# Fitting a nanobody to a putative pterin-4-alpha-carbinolamine dehydratase

A protein surface that mixes charged and nonpolar groups poses a problem of balance: a binder must shield the nonpolar parts from water while compensating any polar group it buries. Here that surface belonged to a putative bacterial pterin-4-alpha-carbinolamine dehydratase, and the binder was a nanobody.

Target sequence: MSELKEKHCTPCKKETTPLNAEEIKHFKKKINEDWKVVDDKKIRKSFSVKDFNAAIAFAQKIAVLADEEDHHPDLGVHYGSVEVEISTHNIGGLSPNDFILAAKIDAI

Starting nanobody: QLQLVESGGGLVQAGGSMRLSCAASRNIDEMIVGWHRQAPGKQRELVAKILVDILNYADSVKGRFTISRDNTKNTVYLQMNSLKVEDTAVYYCAALTPGDNGLYWGQGTQVTVSS

The predicted pose of the binder on its target:
């Protein structure tokens, strides 16, 4: 299988079932180990940066990726860090898109 | 594009066995492939699915049905044993392809279990 960062997010159809715990473990192996799974519904990672200006700059890079993929995370921008949280809202859980976006963010 | 073709359905007596096949038009490694069924007047329900070696079954079929795959033939199988009248339905193969085109469905194959 090609690396996830080389794939593109596609719209999840409403009838798509969210990934279950074992499927989540499968896709999690393909992204940075620091991503954490929250309630089998979200993935979250904190990225350390130098200061607040660096956090804003990193968040802007994420915004470009998210708009290109039409799949958007929740961001917490702090002095010295950016917390990133990803889920697939319309299915109430995780889809392969969440892991594709995570892999792309890891590669920034 | 991914095409899915189901086969193996038909009429079987209660207590019998039947094997369904889902032939894919391309490699299905790393796809989530599964079987759903829809009885008349009922909603379509997941029966079983497979991702690599990760197997999942609906409670109503555990111990009676087995999902498996043959990657050399791009085919997923559903072995159905100890069939009951309530297993009567149209069985659909479905595949979810990460980062490609999402969810694909086959045309369905009828399974009828007579008492």
């Amino acid at each position: 299988m090609s690396e996830l960062k080389e794939k593109h997010c596609t719209p999840c159809k409403k009838e798509t079932t969210p990934l279950n715990a074992e499927e989540i473990k499968h896709f999690k192996k393909k992204i940075n180990e620091d991503w954490k799974v929250v309630d089998d519904k979200k993935i979250r990672k904190s990225f350390s940066v130098k200061d607040f200006n660096a956090a804003i700059a990193f968040a802007q890079k994420i915004a470009v990726l998210a708009d290109e993929e039409d799949h958007h995370p929740d961001l917490g921008v702090h002095y010295g860090s950016v917390e990133v949280e990803i889920s697939t809202h319309n299915i109430g859980g995780l889809s392969p898109n969440d892991f594709i976006l995570a892999a792309k963010i890891d590669a920034i | 594009q991914l095409q899915l073709v189901e086969s193996g359905g038909g009429l079987v007596q209660a207590g019998g066995s039947m094997r369904l096949s889902c032939a894919a038009s391309r490699n299905i490694d790393e796809m989530i492939v599964g079987w759903h069924r829809q009885a008349p007047g009922k909603q379509r329900e997941l029966v079983a699915k497979i991702l690599v070696d990760i197997l999942n079954y609906a409670d109503s079929v555990k111990g009676r049905f087995t999902i498996s795959r043959d990657n050399t033939k791009n085919t997923v199988y559903l072995q159905m044993n100890s069939l009951k009248v309530e297993d009567t339905a149209v069985y659909y193969c479905a595949a979810l392809t990460p980062g490609d085109n999402g969810l694909y469905w086959g045309q369905g194959t009828q399974v009828t279990v007579s008492s």

All structures and binding outcomes were predictions, with no experimental measurements behind them. A script chose the mutations, applying them to the best design so far, called the parent. Mutated residues always belong to the nanobody, and numbering is sequential along each chain rather than by an antibody scheme.

## Tryptophan in place of Glu30, lysine of Leu51, methionine of Pro98 and asparagine of Leu103

Upon these mutations, spanning all three binding loops (CDRs), the complex was predicted to form less readily. Neither design could be placed reliably on the target, so contacts offered no explanation.

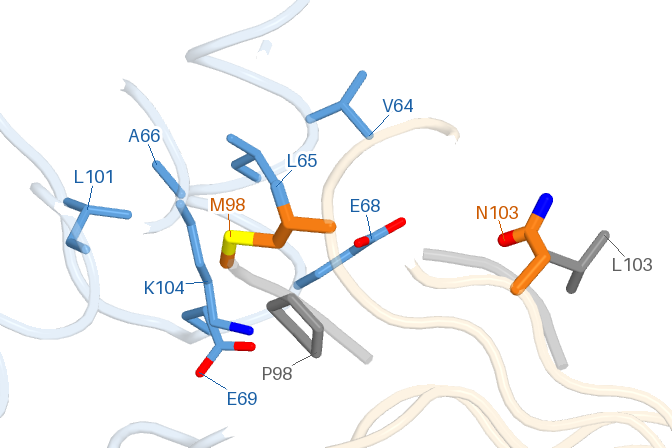
Met98 and Asn103 near target Glu68 and Lys104, with the parent laid onto the variant's pose (old side chains gray, new orange, target blue). Each close-up shows one of several predicted models, with close polar atoms joined by dashes; some don't hold up in repeat predictions, and the text doesn't count them.

## Serine in place of Asn56

The Ser56 mutant was expected to bind more avidly and became the parent. A defined binding arrangement emerged, with this CDR2 serine hydrogen-bonded to target Asn20. The shorter side chain may have fitted where asparagine could not.

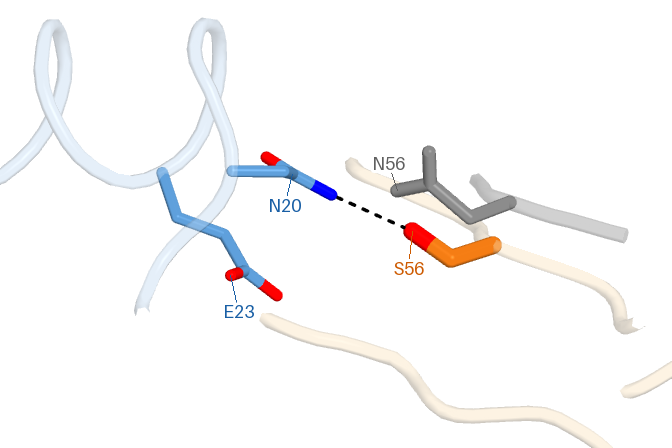
Serine in place of Asn56, near target Asn20 and Glu23.

## Phenylalanine in place of Leu51 and Leu103, isoleucine of Leu96 and alanine of Gly102

Predicted binding strength seemed far lower than the parent's, and the placement became uncertain. Leu51 had rested against target Glu23, His26 and Phe27, and Leu96 against target Pro96. The Gly102 backbone had hydrogen-bonded to target Thr10, while Leu103 grazed target Thr16. No single mutation could be blamed.

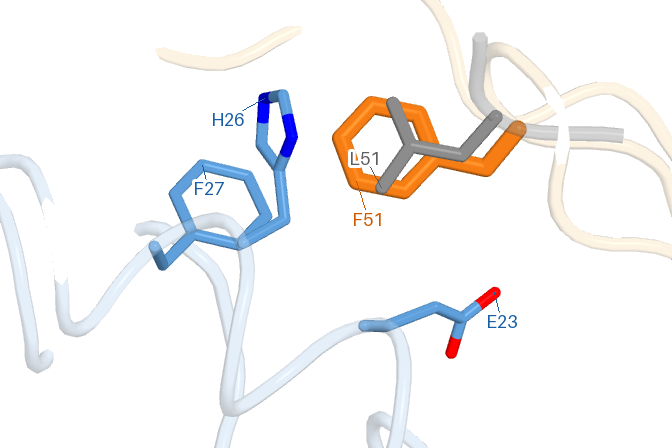
Phenylalanine in place of Leu51, near target Glu23, His26 and Phe27.

## Proline in place of Val52, leucine of Ile54 and histidine of Asn101

The modelled interaction suffered greatly, leaving no dependable complex. Ile54 had packed against target Glu22 and Glu23, while Val52 and Asn101 only brushed target His26 and Thr10, respectively. Proline restricts the backbone and may have distorted CDR2, although its effect was not isolated.

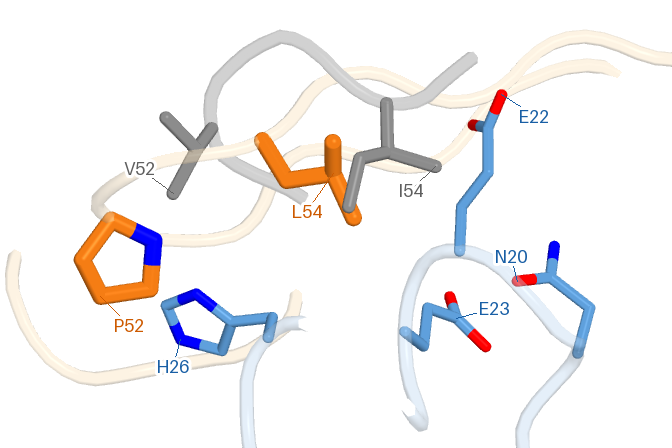
The new Pro52 and Leu54, near target Glu22, Glu23 and His26.

## Aspartate in place of Asn101

Upon this CDR3 mutation, the complex was predicted to form about as readily, and the parent was kept. Both residues merely skimmed target Thr10, suggesting that the added charge lay at a tolerant edge.

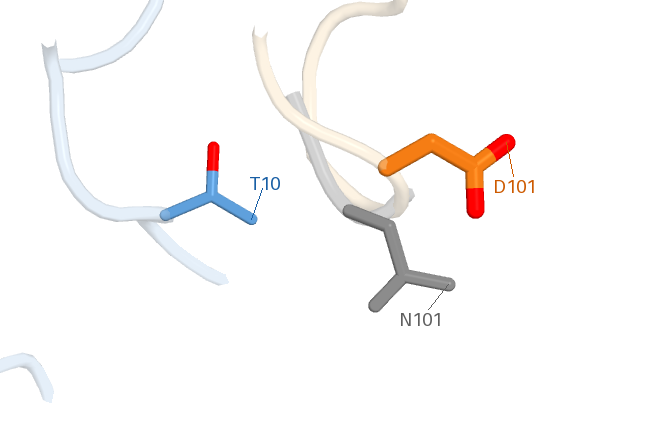
Aspartate in place of Asn101, near target Thr10.

## Aspartate in place of Glu30, alanine of Ile32, isoleucine of Leu51 and leucine of Val52

This mutant was expected to bind far less avidly and had no reliable orientation. Glu30 had formed a salt bridge with target Lys30, while Ile32 and Val52 lightly touched the helix on which Leu51 sat. Even these mostly conservative mutations altered reach and branching, which may have spoiled the fit.

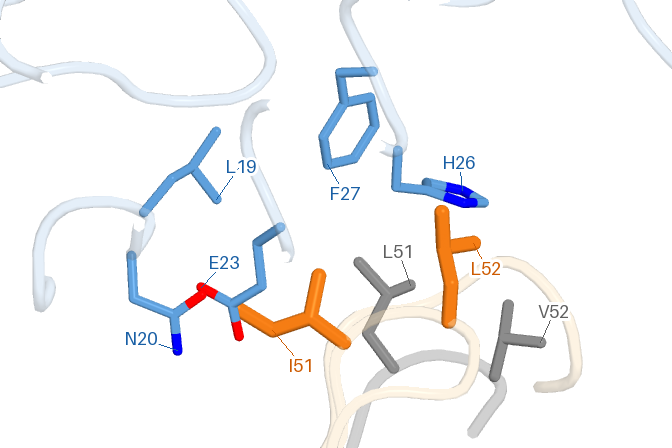
The new Ile51 and Leu52, laid onto the parent's pose near target Glu23, His26 and Phe27.

## Tyrosine in place of Pro98

Computed binding strength seemed roughly level with that of the parent, which was retained. In CDR3, tyrosine kept proline's contacts with target Phe27 and Pro96 and added Lys7 and Ile100. Binder Glu30 and Leu103 also gained packing against target Met1 and Glu15, respectively, yet the broader contact brought no evident advantage.

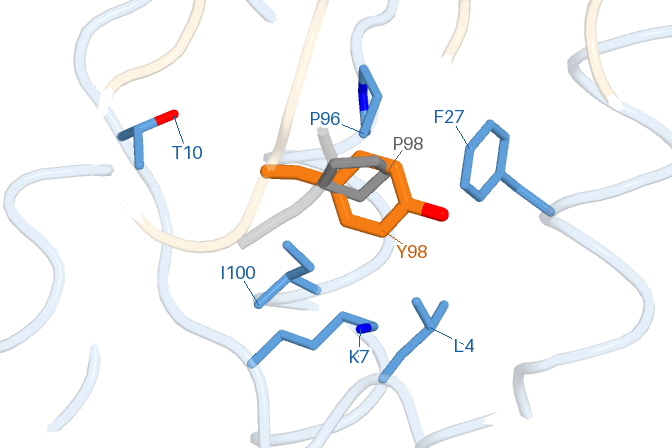
Tyrosine in place of Pro98, near target Lys7, Phe27, Pro96 and Ile100.

## Lysine in place of Leu51

The predicted interaction suffered severely, and no trustworthy arrangement remained. Leucine had covered target Glu23, His26 and Phe27. Lysine there would presumably have buried its charge against a partly aromatic surface, a cost that the nearby glutamate apparently could not repay.

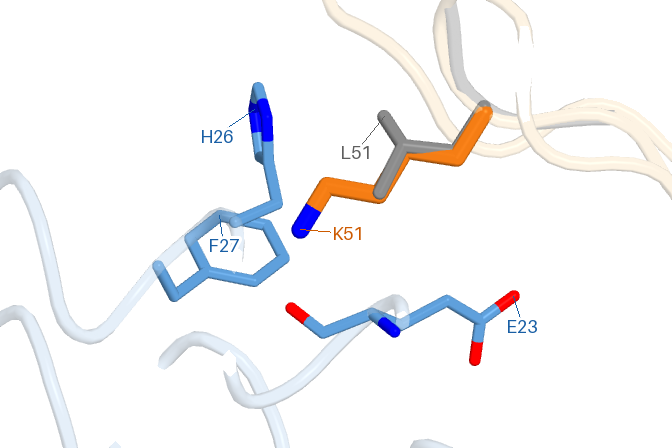
Lysine in place of Leu51, laid onto the parent's pose near target Glu23, His26 and Phe27.

## Glutamate in place of Leu96

Upon this CDR3 mutation, the complex was predicted to form less readily. Packing against target Pro96 gave way to a glancing contact with target Thr16, probably because a carboxylate suited the nonpolar ring poorly. Binder Asp100 gained a backbone hydrogen bond to target Thr10, but Ser56 lost its bond to target Asn20.

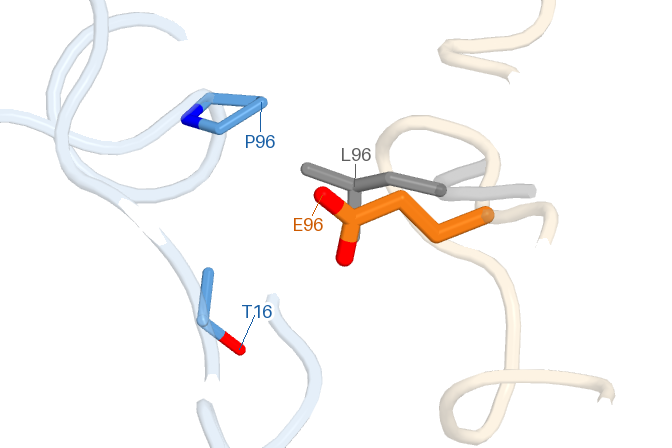
Glutamate in place of Leu96, near target Thr16 and Pro96.

## Aspartate in place of Glu30, glutamine of Leu96 and serine of Asn101

This mutant was expected to bind much less avidly and could not be positioned with confidence. Shortening the partner of target Lys30, or making the partner of target Pro96 polar, plausibly mattered more than altering the marginal contact with target Thr10.

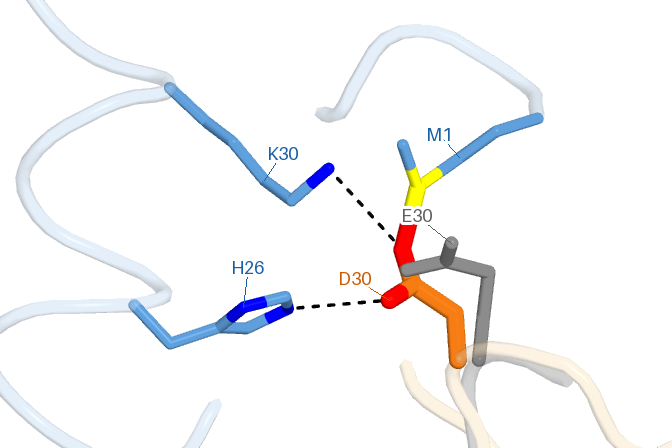
Aspartate in place of Glu30, near target Met1, His26 and Lys30.

## Arginine in place of Lys49

Predicted binding strength seemed higher, and this variant became the parent. Lysine had packed against target Glu23 and formed a salt bridge with it. Arginine kept the bridge, lay against target Thr17 and hydrogen-bonded to the backbone of Thr17 and Pro18. Its broad guanidinium group apparently let CDR2 engage helix and loop together, outweighing the loss of the bond from Ser56 to target Asn20.

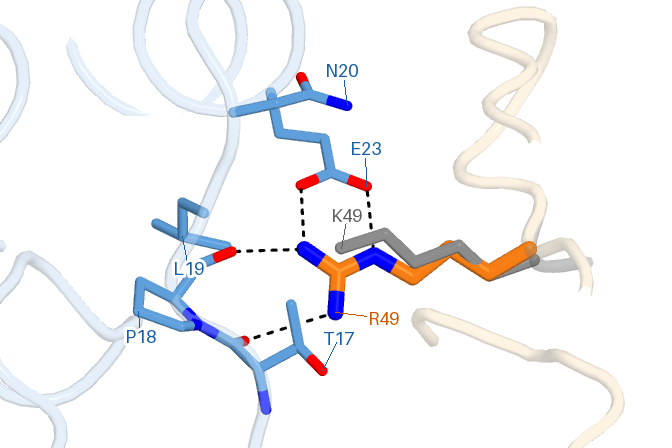
Arginine in place of Lys49, near target Thr17, Pro18 and Glu23.

## Valine in place of Thr97, glutamate of Asp100 and aspartate of Asn101 and Leu103

The modelled interaction benefited, and all four CDR3 mutations were carried forward. Where Asp100 had brushed target His8 and Thr10, Glu100 made a backbone hydrogen bond to Thr10. Position 97 still lacked a steady contact, and positions 101 and 103 remained peripheral. The new bond may have helped, but the contributions could not be separated.

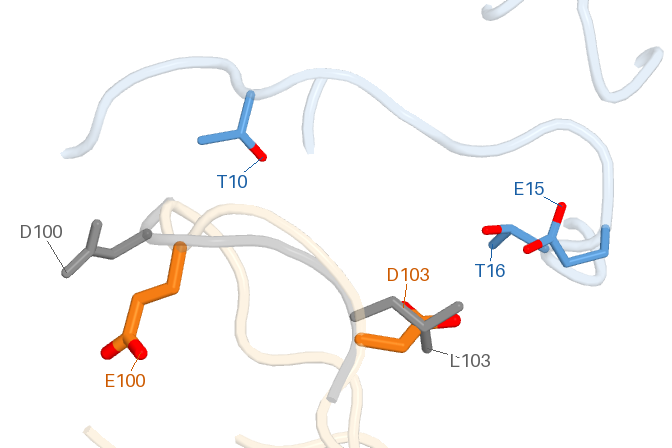
The new Glu100 and Asp103, near target Thr10, Glu15 and Thr16.

## Leucine in place of Arg49 and Ser56, valine of Pro98 and histidine of Glu100

Upon these mutations, the complex was predicted to form far less readily, and its geometry was uncertain. Leucine could not reproduce the salt bridge and hydrogen bonds of Arg49, a likely cost. The other mutations also changed the partners of target Asn20, Phe27, Pro96 and Thr10.

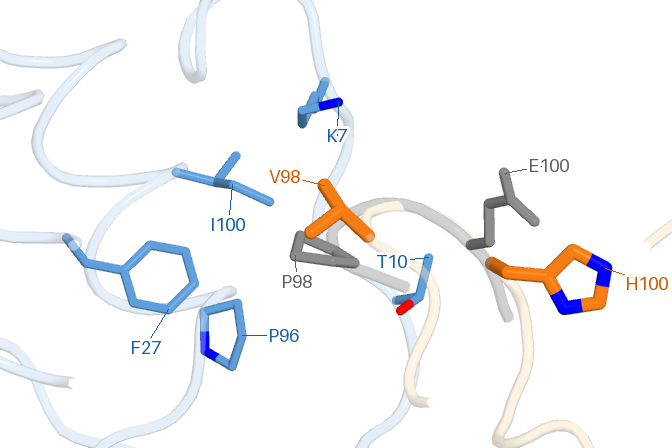
The new Val98 and His100, laid onto the parent's pose near target Thr10, Phe27 and Pro96.

## Asparagine in place of Leu51, tyrosine of Ile54 and histidine of Glu100

This mutant was expected to bind far less avidly and lacked a credible placement. Leu51 and Ile54 had together covered target Glu22, Glu23, His26 and Phe27, while Glu100 bonded to target Thr10. A polar amide and a bulky ring may have matched that helical face poorly.

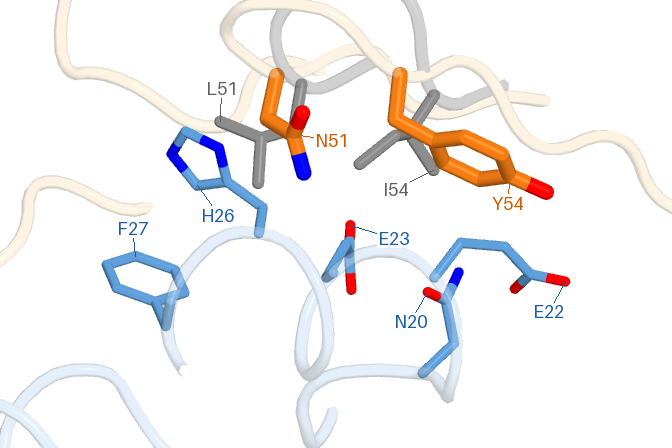
The new Asn51 and Tyr54, near target Glu22, Glu23, His26 and Phe27.

## Lysine in place of Glu30 and Arg49, glutamine of Leu96 and valine of Pro98

Computed binding strength seemed far lower than the parent's. Lys49 kept the salt bridge but lost the bonds to the target backbone, and Gln96 only grazed target Thr16 and Pro96. Both losses agreed with earlier single mutations at those positions. Binder residue 30 exchanged faint contacts with target Met1 and Lys30 for packing against Met1, while Val98 preserved proline's contacts.

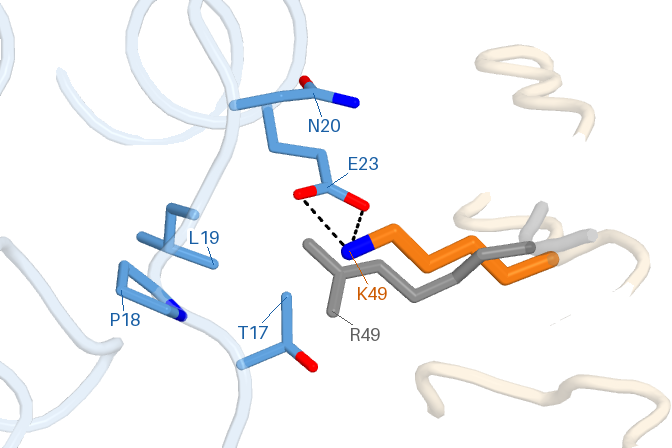
Lysine in place of Arg49, near target Thr17, Pro18 and Glu23.

## Asparagine in place of Val52 and tyrosine of Leu96 and Asp101

The predicted interaction benefited, and these mutations were kept. Tyr101 packed against target Pro11, which aspartate had scarcely reached. Tyr96 maintained packing against target Pro96, and Asn52, like valine, brushed target His26. Aromatic rings often stack well on prolines, a possible explanation, although none of these mutations was tested alone.

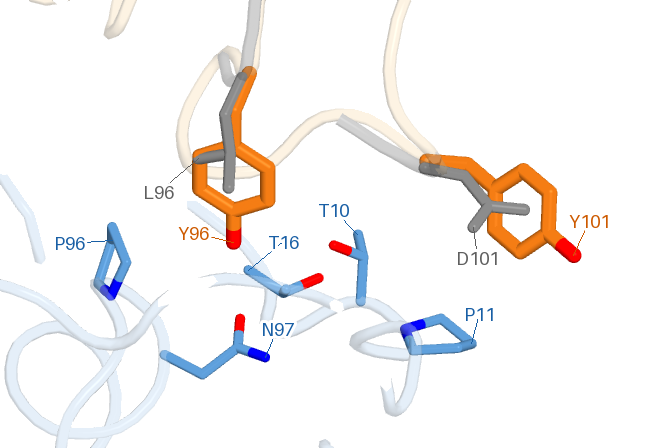
The new Tyr96 and Tyr101, near target Pro11 and Pro96.

## What the target asked of a binder

This last variant was the best overall, with a confidently modelled interface and far better predicted binding than the start.

Final nanobody: QLQLVESGGGLVQAGGSMRLSCAASRNIDEMIVGWHRQAPGKQRELVARILNDILSYADSVKGRFTISRDNTKNTVYLQMNSLKVEDTAVYYCAAYVPGEYGDYWGQGTQVTVSS

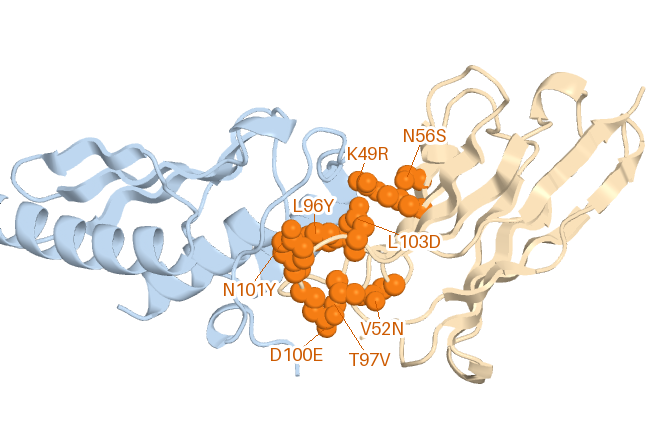
The final complex, with the target pale blue, the nanobody pale orange and side chains differing from the start as orange spheres.

The predictions favored a CDR2 with arginine at 49, linking target Glu23 to the backbone of Thr17 and Pro18, aliphatic Leu51 and Ile54 against the helix, and a small serine at 56. In CDR1, Glu30 engaged target His26 and Lys30, while framework Leu46 rested against target Thr17. In CDR3, the favored design set rings against rings: Tyr96 on target Pro96, Pro98 on target Phe27 and Pro96, and Tyr101 on target Pro11. Glu100 added a backbone hydrogen bond to target Thr10.

The predictions argued most directly against lysine at 51 and glutamate at 96, both charges in positions of nonpolar packing. Replacing Glu30, Arg49 or Ile54 also fared poorly, though only alongside other mutations.